The target was a toxin from Bacteroidota.

Target sequence: MVSYKFTKEAILDLSEIWNYTIETWSEKQADKYYGLIINECNLLAKSPELGRSYFEVYPGLFGQKIAKHIIFYRRLDHSTIEIARILHEIRDLNNELNPTKQ

Starting minibinder: MEEKDEREPFVRVEIPANPEGARLLLAFLLDAYDLGVDSVFIDSTDNGYNVYIPYEAFIRLIKFFRRESSEDELAKELLDALKKALKKFRKR

The two are predicted to dock like this:
Amino acid sequence: MVSYKFTKEAILDLSEIWNYTIETWSEKQADKYYGLIINECNLLAKSPELGRSYFEVYPGLFGQKIAKHIIFYRRLDHSTIEIARILHEIRDLNNELNPTKQ
Amino acid sequence: MEEKDEREPFVRVEIPANPEGARLLLAFLLDAYDLGVDSVFIDSTDNGYNVYIPYEAFIRLIKFFRRESSEDELAKELLDALKKALKKFRKR
């Protein structure tokens, strides 16, 4: 059985994403977008090799792009990952032009 | 596998797999964080989310939600999920 957990910072990131989307769009859209992120976390727990290396940022760090965000995570053991951050690919990492694909 | 390694007893709380369930999970995680719970593990299934909490942390959460459940429908749903998990845990 595989599982995942969130850091304190990742939980706050999730809350900010939900609050932003509910203020900007609708509760239904916010729920759907949040659901996409949670489903991706589960997929990464099953297949942690899917993310690319971000070792240049922090040793052992991986990242997976989903919609407009990147899920940053690390492996805790053979069956568990820890979601470290969930950051907007442009707004949180760089406030320049729109991102390219993925 | 029933539980992660046999370090300490974990209580399994089931949350439904729908858009409202994902929001319920977020509310649960925020409240657990506010209460200082740092050992919360999740797996997602076709039926929903299984949230695994150490027994001591689980007891703090259920006491908290009993005090806060009277006015918030989301808090009522969380309390119901916690009560079901407690019944299953006590049956061994």

All structures and binding outcomes here are predictions drawn from modelled interfaces, not measurements.

## Variant 1: Y49E

After Y49E, the predicted affinity for the target was lower than that of the starting design. Binder Tyr49, on strand 3, had rested against target Ile38, and with glutamate there the binder could not be placed reliably. A charged carboxylate was probably a poor substitute for an aromatic ring beside this hydrophobic residue. The starting design remained the running best.

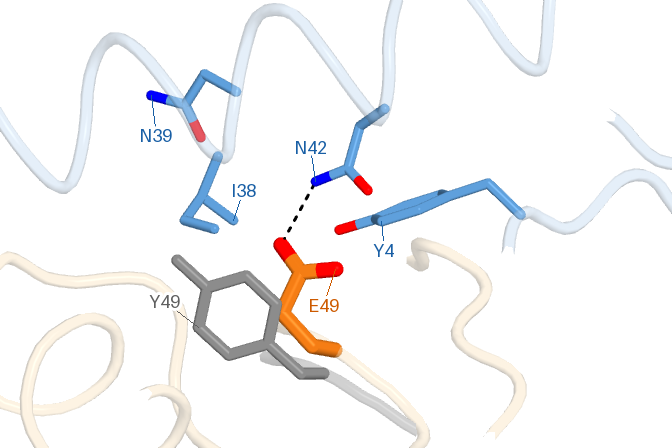
Y49E, with the old side chain in gray, the new one in orange, and target Tyr4, Ile38, Asn39 and Asn42 in blue. These views use one predicted model apiece and draw its polar contacts as dashes; some don't hold up in repeat predictions, and the text doesn't count them.

## Variant 2: L26I/L29E/F41Y

The model suggested that L26I/L29E/F41Y might render the binder less potent than the running best. On helix 1, binder Leu26 had touched target Leu14, Ser15, Trp18 and Tyr34, and binder Leu29 had covered target Phe6 and Ile11. On strand 2, binder Phe41 had met target Lys5 and Thr80. No dependable complex emerged, and the mutations were dropped. Putting Glu29 against a hydrophobic patch was a plausible cause, but it was not tested alone.

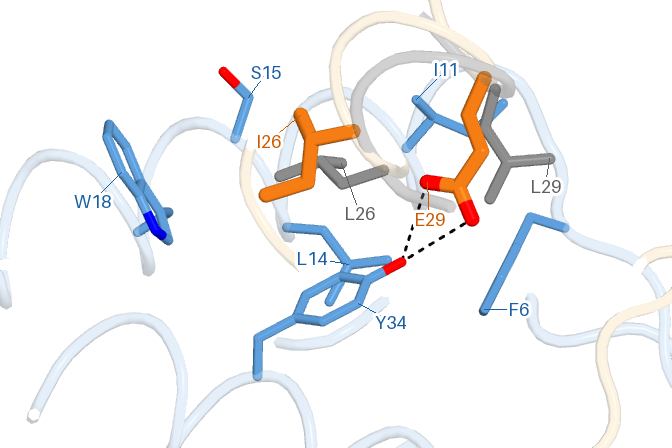
L26I and L29E beside target Phe6, Ile11, Trp18 and Tyr34.

## Variant 3: Y33R/V40L/F41V

For the Y33R/V40L/F41V variant, modelled binding probably deteriorated. Binder Tyr33, on helix 1, had lain against target Lys8, while Val40, in a binder loop, had only grazed target Tyr4 and Lys5. The new binding geometry was uncertain. Arginine may have repelled Lys8, and valine may have been too small to replace binder Phe41. None of the mutations was kept.

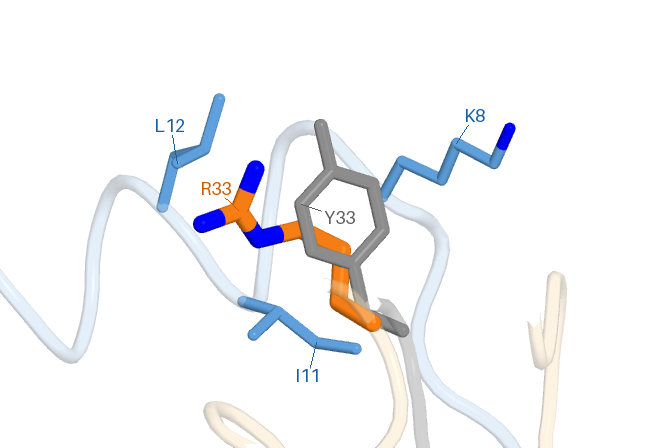
Y33R beside target Lys8, Ile11 and Leu12.

## Variant 4: D38G/F41L

Per the model, binding after D38G/F41L moved neither up nor down to any clear degree. Asp38, in a binder loop, had made a backbone hydrogen bond to target Lys5, whereas glycine held no lasting contact. Binder Leu41 still lay against Lys5 but no longer reached target Thr80. The loop contact therefore looked dispensable, and leucine seemed an adequate stand-in for the ring. The running best was unchanged.

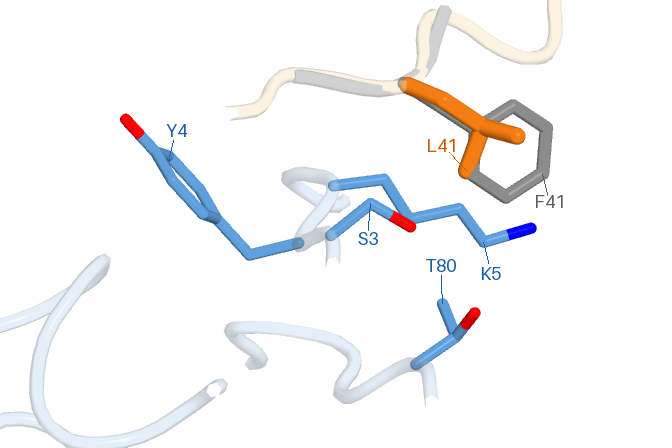
F41L beside target Ser3, Tyr4, Lys5 and Thr80.

## Variant 5: L26Q/Y33R/S44F

By the model's reckoning, the L26Q/Y33R/S44F variant was a weaker binder than the running best. Binder Ser44, on strand 2, had touched target Asn42 and formed a backbone hydrogen bond with it, so phenylalanine may have crowded a close polar contact. The binder also gave up its leucine beside target Trp18 and again brought arginine near target Lys8. Without a trustworthy structure or separate tests, the cause stayed open, and the variant was set aside.

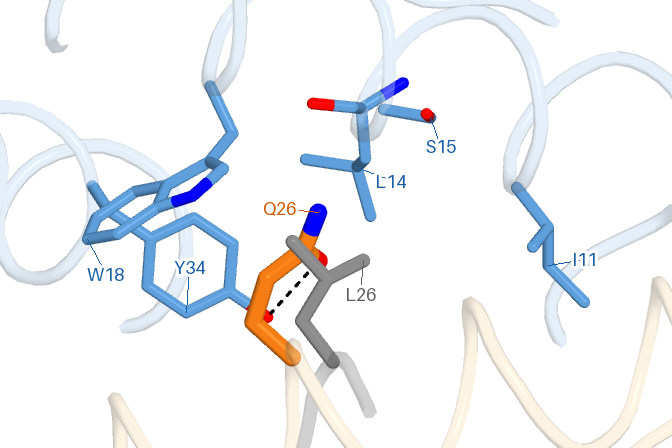
L26Q beside target Leu14, Ser15, Trp18 and Tyr34.

## Variant 6: I42V/D43Y

After I42V/D43Y, the computed affinity was far lower. Binder Ile42, on strand 2, had paired backbone to backbone with target Tyr4 while packing against Tyr4 and Phe6. Binder Asp43 had touched target Met1 and Ser3. The model found no convincing arrangement for the variant, which was discarded. Valine may have underfilled the aromatic patch, or the bulky tyrosine may have disturbed the strand pairing.

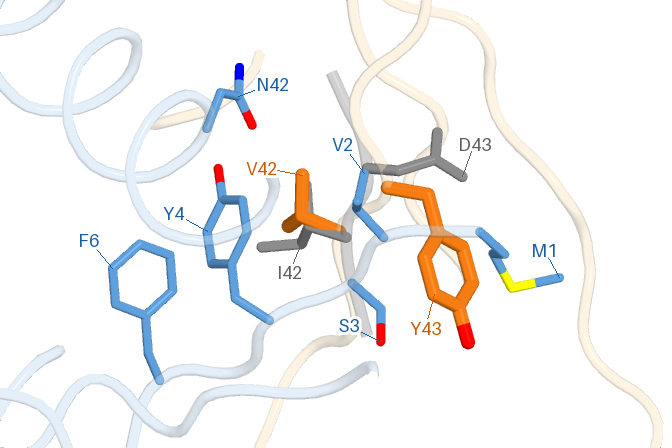
I42V and D43Y beside target Met1, Ser3, Tyr4 and Phe6.

## Variant 7: Y33W/I42S

The prediction was that Y33W/I42S might leave the binder less potent than the running best. Its placement on the target became unclear. Serine could in principle keep the backbone bond of binder position 42, but it offered little hydrophobic surface to target Tyr4 and Phe6. The larger ring of binder Trp33, near target Lys8, could also have contributed. Neither mutation went forward.

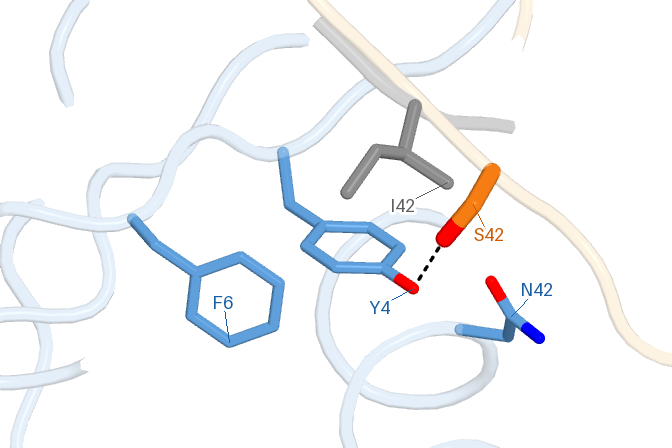
I42S beside target Tyr4, Phe6 and Asn42.

## Variant 8: L30F/D38E/V40E

For the L30F/D38E/V40E variant, predicted binding probably deteriorated, and by a wide margin. Binder Leu30, on helix 1, had sat against target Ile11 and Ser15, where a rigid phenyl ring may not have fitted. The two glutamates altered binder loop positions near target Tyr4 and Lys5. The modelled complex was too uncertain to show which change mattered, and all three were dropped.

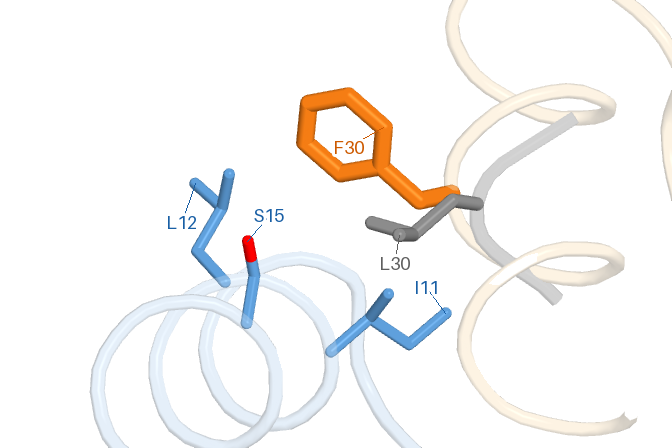
L30F beside target Ile11, Leu12 and Ser15.

## Variant 9: F41V

Per the model, binding after F41V moved downward relative to the running best. Binder Phe41 had spanned target Lys5 and Thr80, and this mutation alone left the complex poorly defined. Since leucine had been tolerated in variant 4, the position seemed to need reach more than aromaticity, probably to cover the aliphatic part of the lysine. Phe41 stayed.

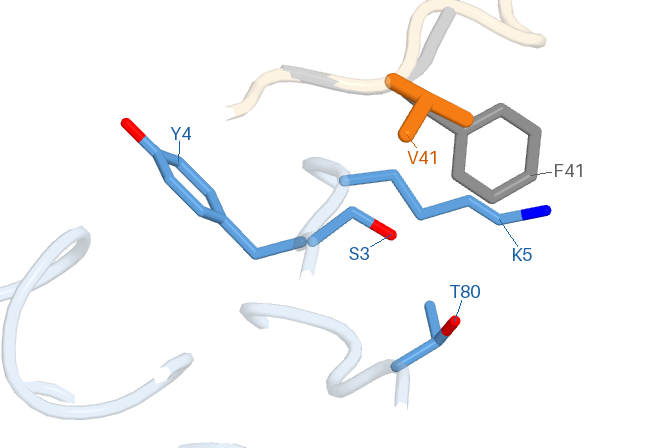
F41V beside target Ser3, Tyr4, Lys5 and Thr80.

## Variant 10: L30M/D43Q

By the model's reckoning, the L30M/D43Q variant was about as good a binder as the running best. Binder Met30 kept the contact with target Ile11 and exchanged Ser15 for Leu12, while binder Gln43 kept target Met1 but lost Ser3. Elsewhere, binder Tyr33 gained contact with target Ile11, and binder Ser44 lost its backbone hydrogen bond to target Asn42. These small shifts may have cancelled out, and the variant was not adopted.

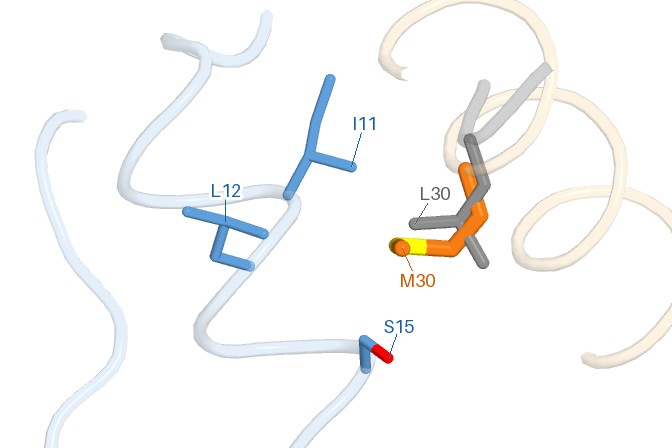
L30M beside target Ile11, Leu12 and Ser15.

## Variant 11: D43E

After D43E, the expected affinity was about the same. Like glutamine before it, binder Glu43 touched target Met1 but not Ser3, and the backbone bond from binder Ser44 to target Asn42 again disappeared. Neither lost contact appeared essential. The starting design was still the running best.

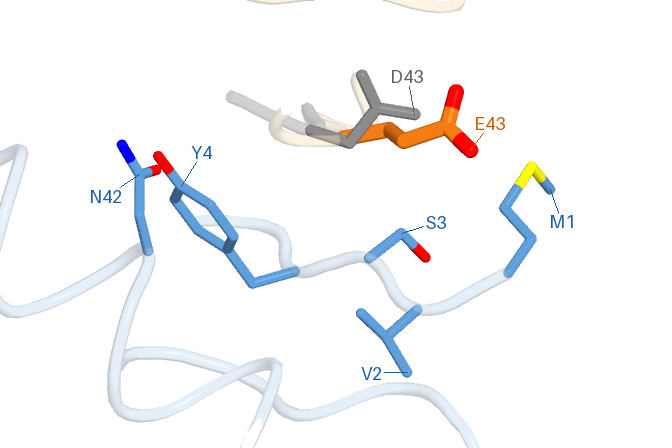
D43E beside target Met1, Ser3 and Asn42.

## Variant 12: I42W

The model indicated that I42W might make the binder less potent than the running best. Binder Ile42 had fitted against target Tyr4 and Phe6, but tryptophan gave no well-defined complex and was rejected. With the backbone held close to the target by strand pairing, there was probably too little room for an indole ring.

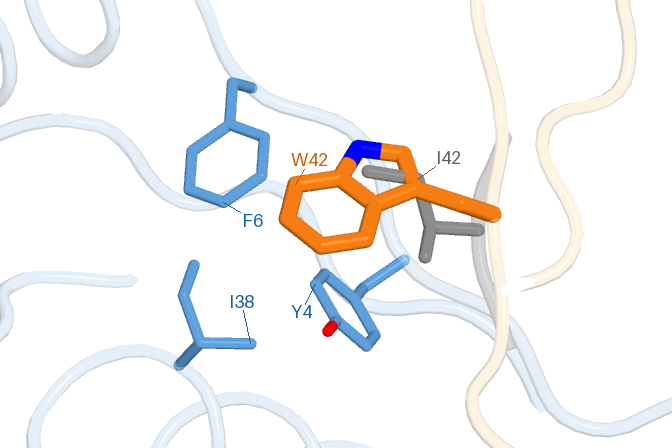
I42W beside target Tyr4, Phe6 and Ile38.

## Variant 13: L26R/I42L

For the L26R/I42L variant, modelled binding probably improved, and greatly. Binder Leu42 preserved the backbone pairing with target Tyr4 and the packing against Tyr4 and Phe6. Binder Arg26 lay against target Trp18 and Tyr34, giving up Leu14, Ser15 and the backbone bond to Tyr34. Binder Tyr33 gained target Ile11, while binder Ala22, Arg23 and Leu30 lost packing against target Tyr34, Trp18 and Ile11, respectively.

These contacts did not by themselves explain so large a gain. One possibility was a cation–π attraction between the flat, charged end of the arginine and the aromatic rings. The variant became the running best.

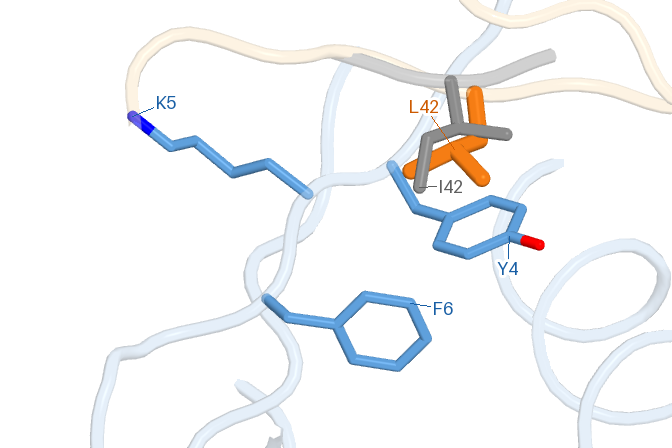
I42L beside target Tyr4, Lys5 and Phe6.

## Variant 14: R26L

Per the model, binding after R26L moved sharply downward from the new running best. Binder Leu26 recovered its original contacts, and binder Ala22, Arg23 and Leu30 settled back against target Tyr34, Trp18 and Ser15, respectively, although binder Tyr52 lost target Met1. Because Leu42 remained in the binder, this reversion isolated Arg26 as a major contributor. The kind of contact apparently mattered more than the extent of packing, and Arg26 was retained.

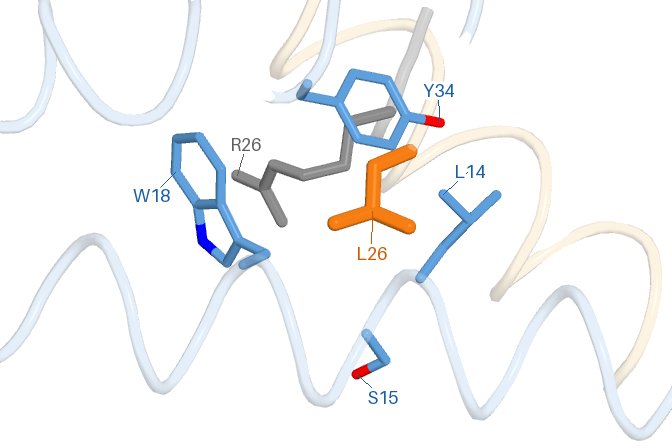
R26L beside target Leu14, Ser15, Trp18 and Tyr34.

## Variant 15: A22I/R23K/D38T

By the model's reckoning, the A22I/R23K/D38T variant was a stronger binder than the running best. On helix 1, binder Ala22 had only brushed target Asp31, Tyr34 and Gly35, whereas isoleucine packed against them, plausibly filling the space beside the glycine. Binder Lys23 kept the salt bridges to target Glu27 and Asp31, and binder Thr38 stayed in light contact with target Lys5. Binder Tyr33 also reached target Leu12, and binder Tyr49 gained a hydrogen bond to target Asn39. Ile22 showed the clearest local change, but its effect was not isolated. All three mutations were carried forward.

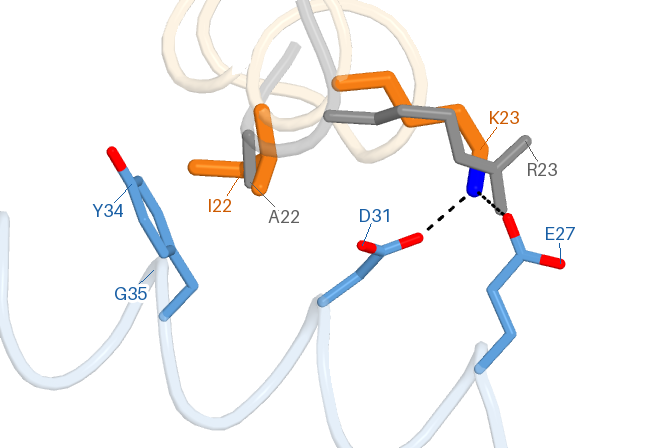
R23K and A22I beside target Glu27, Asp31, Tyr34 and Gly35.

## Variant 16: P19R

After P19R, the predicted affinity was higher than that of the running best. Binder Pro19, on helix 1, had made no persistent contact with the target. Arginine reached target Lys28 and Asp31 and formed a salt bridge with the latter. The long, positive side chain probably helped by extending the interface over the acidic patch already engaged by binder Lys23. The mutation was kept.

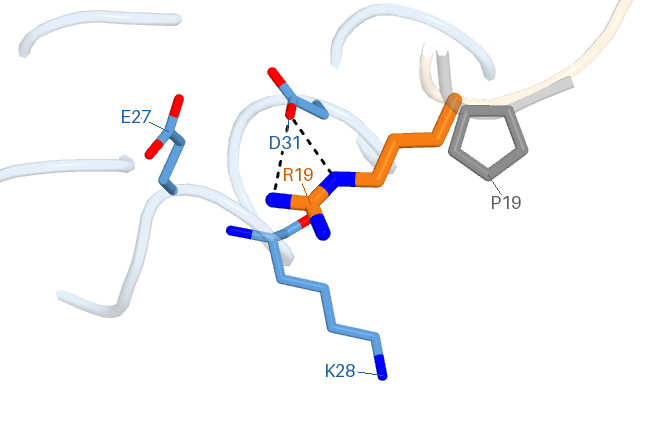
P19R beside target Glu27, Lys28 and Asp31.

## The resulting design

The best design overall was variant 16, which carried P19R/A22I/R23K/L26R/D38T/I42L. It was predicted to bind far better than the starting design, and its interface was modelled with confidence.

Final sequence: MEEKDEREPFVRVEIPANREGIKLLRAFLLDAYDLGVTSVFLDSTDNGYNVYIPYEAFIRLIKFFRRESSEDELAKELLDALKKALKKFRKR

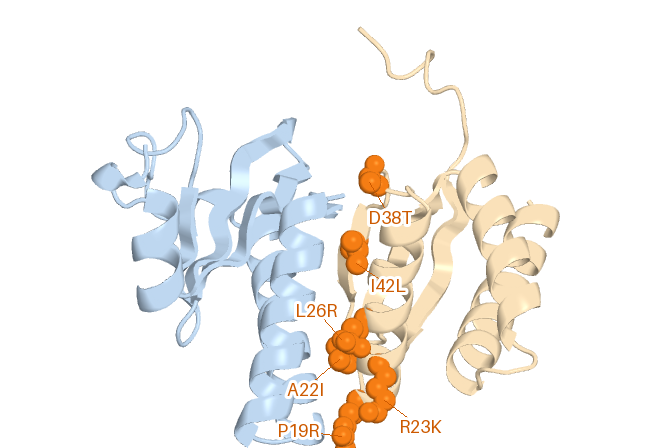
The final complex, with the target in pale blue, the binder in pale orange, and side chains that differ from the start as orange spheres.

## What the predictions favored

On binder helix 1, the predictions favored arginine at position 26 against target Trp18 and Tyr34, and arginine at 19 beside target Asp31, each supported by a single mutation. Isoleucine at 22 over target Gly35 and lysine at 23 near target Glu27 and Asp31 were supported only as part of a group. Binder Leu29 and Tyr33 covered target Phe6, Lys8 and Ile11.

On the binder's strands, the predictions favored leucine or isoleucine at 42, with its backbone paired to target Tyr4, and phenylalanine or leucine at 41 against target Lys5. Tyrosine at 49 suited target Ile38 and Asn39. Binder positions 38 and 43 accepted some substitutions.

The clearest binder residues to avoid were glutamate at 49, valine at 41, tryptophan at 42 and leucine in place of Arg26. Glutamate at 29 or 40, arginine at 33, smaller residues at 42 and aromatic rings at 30, 43 or 44 also appeared in variants predicted to bind more weakly, but only alongside other mutations.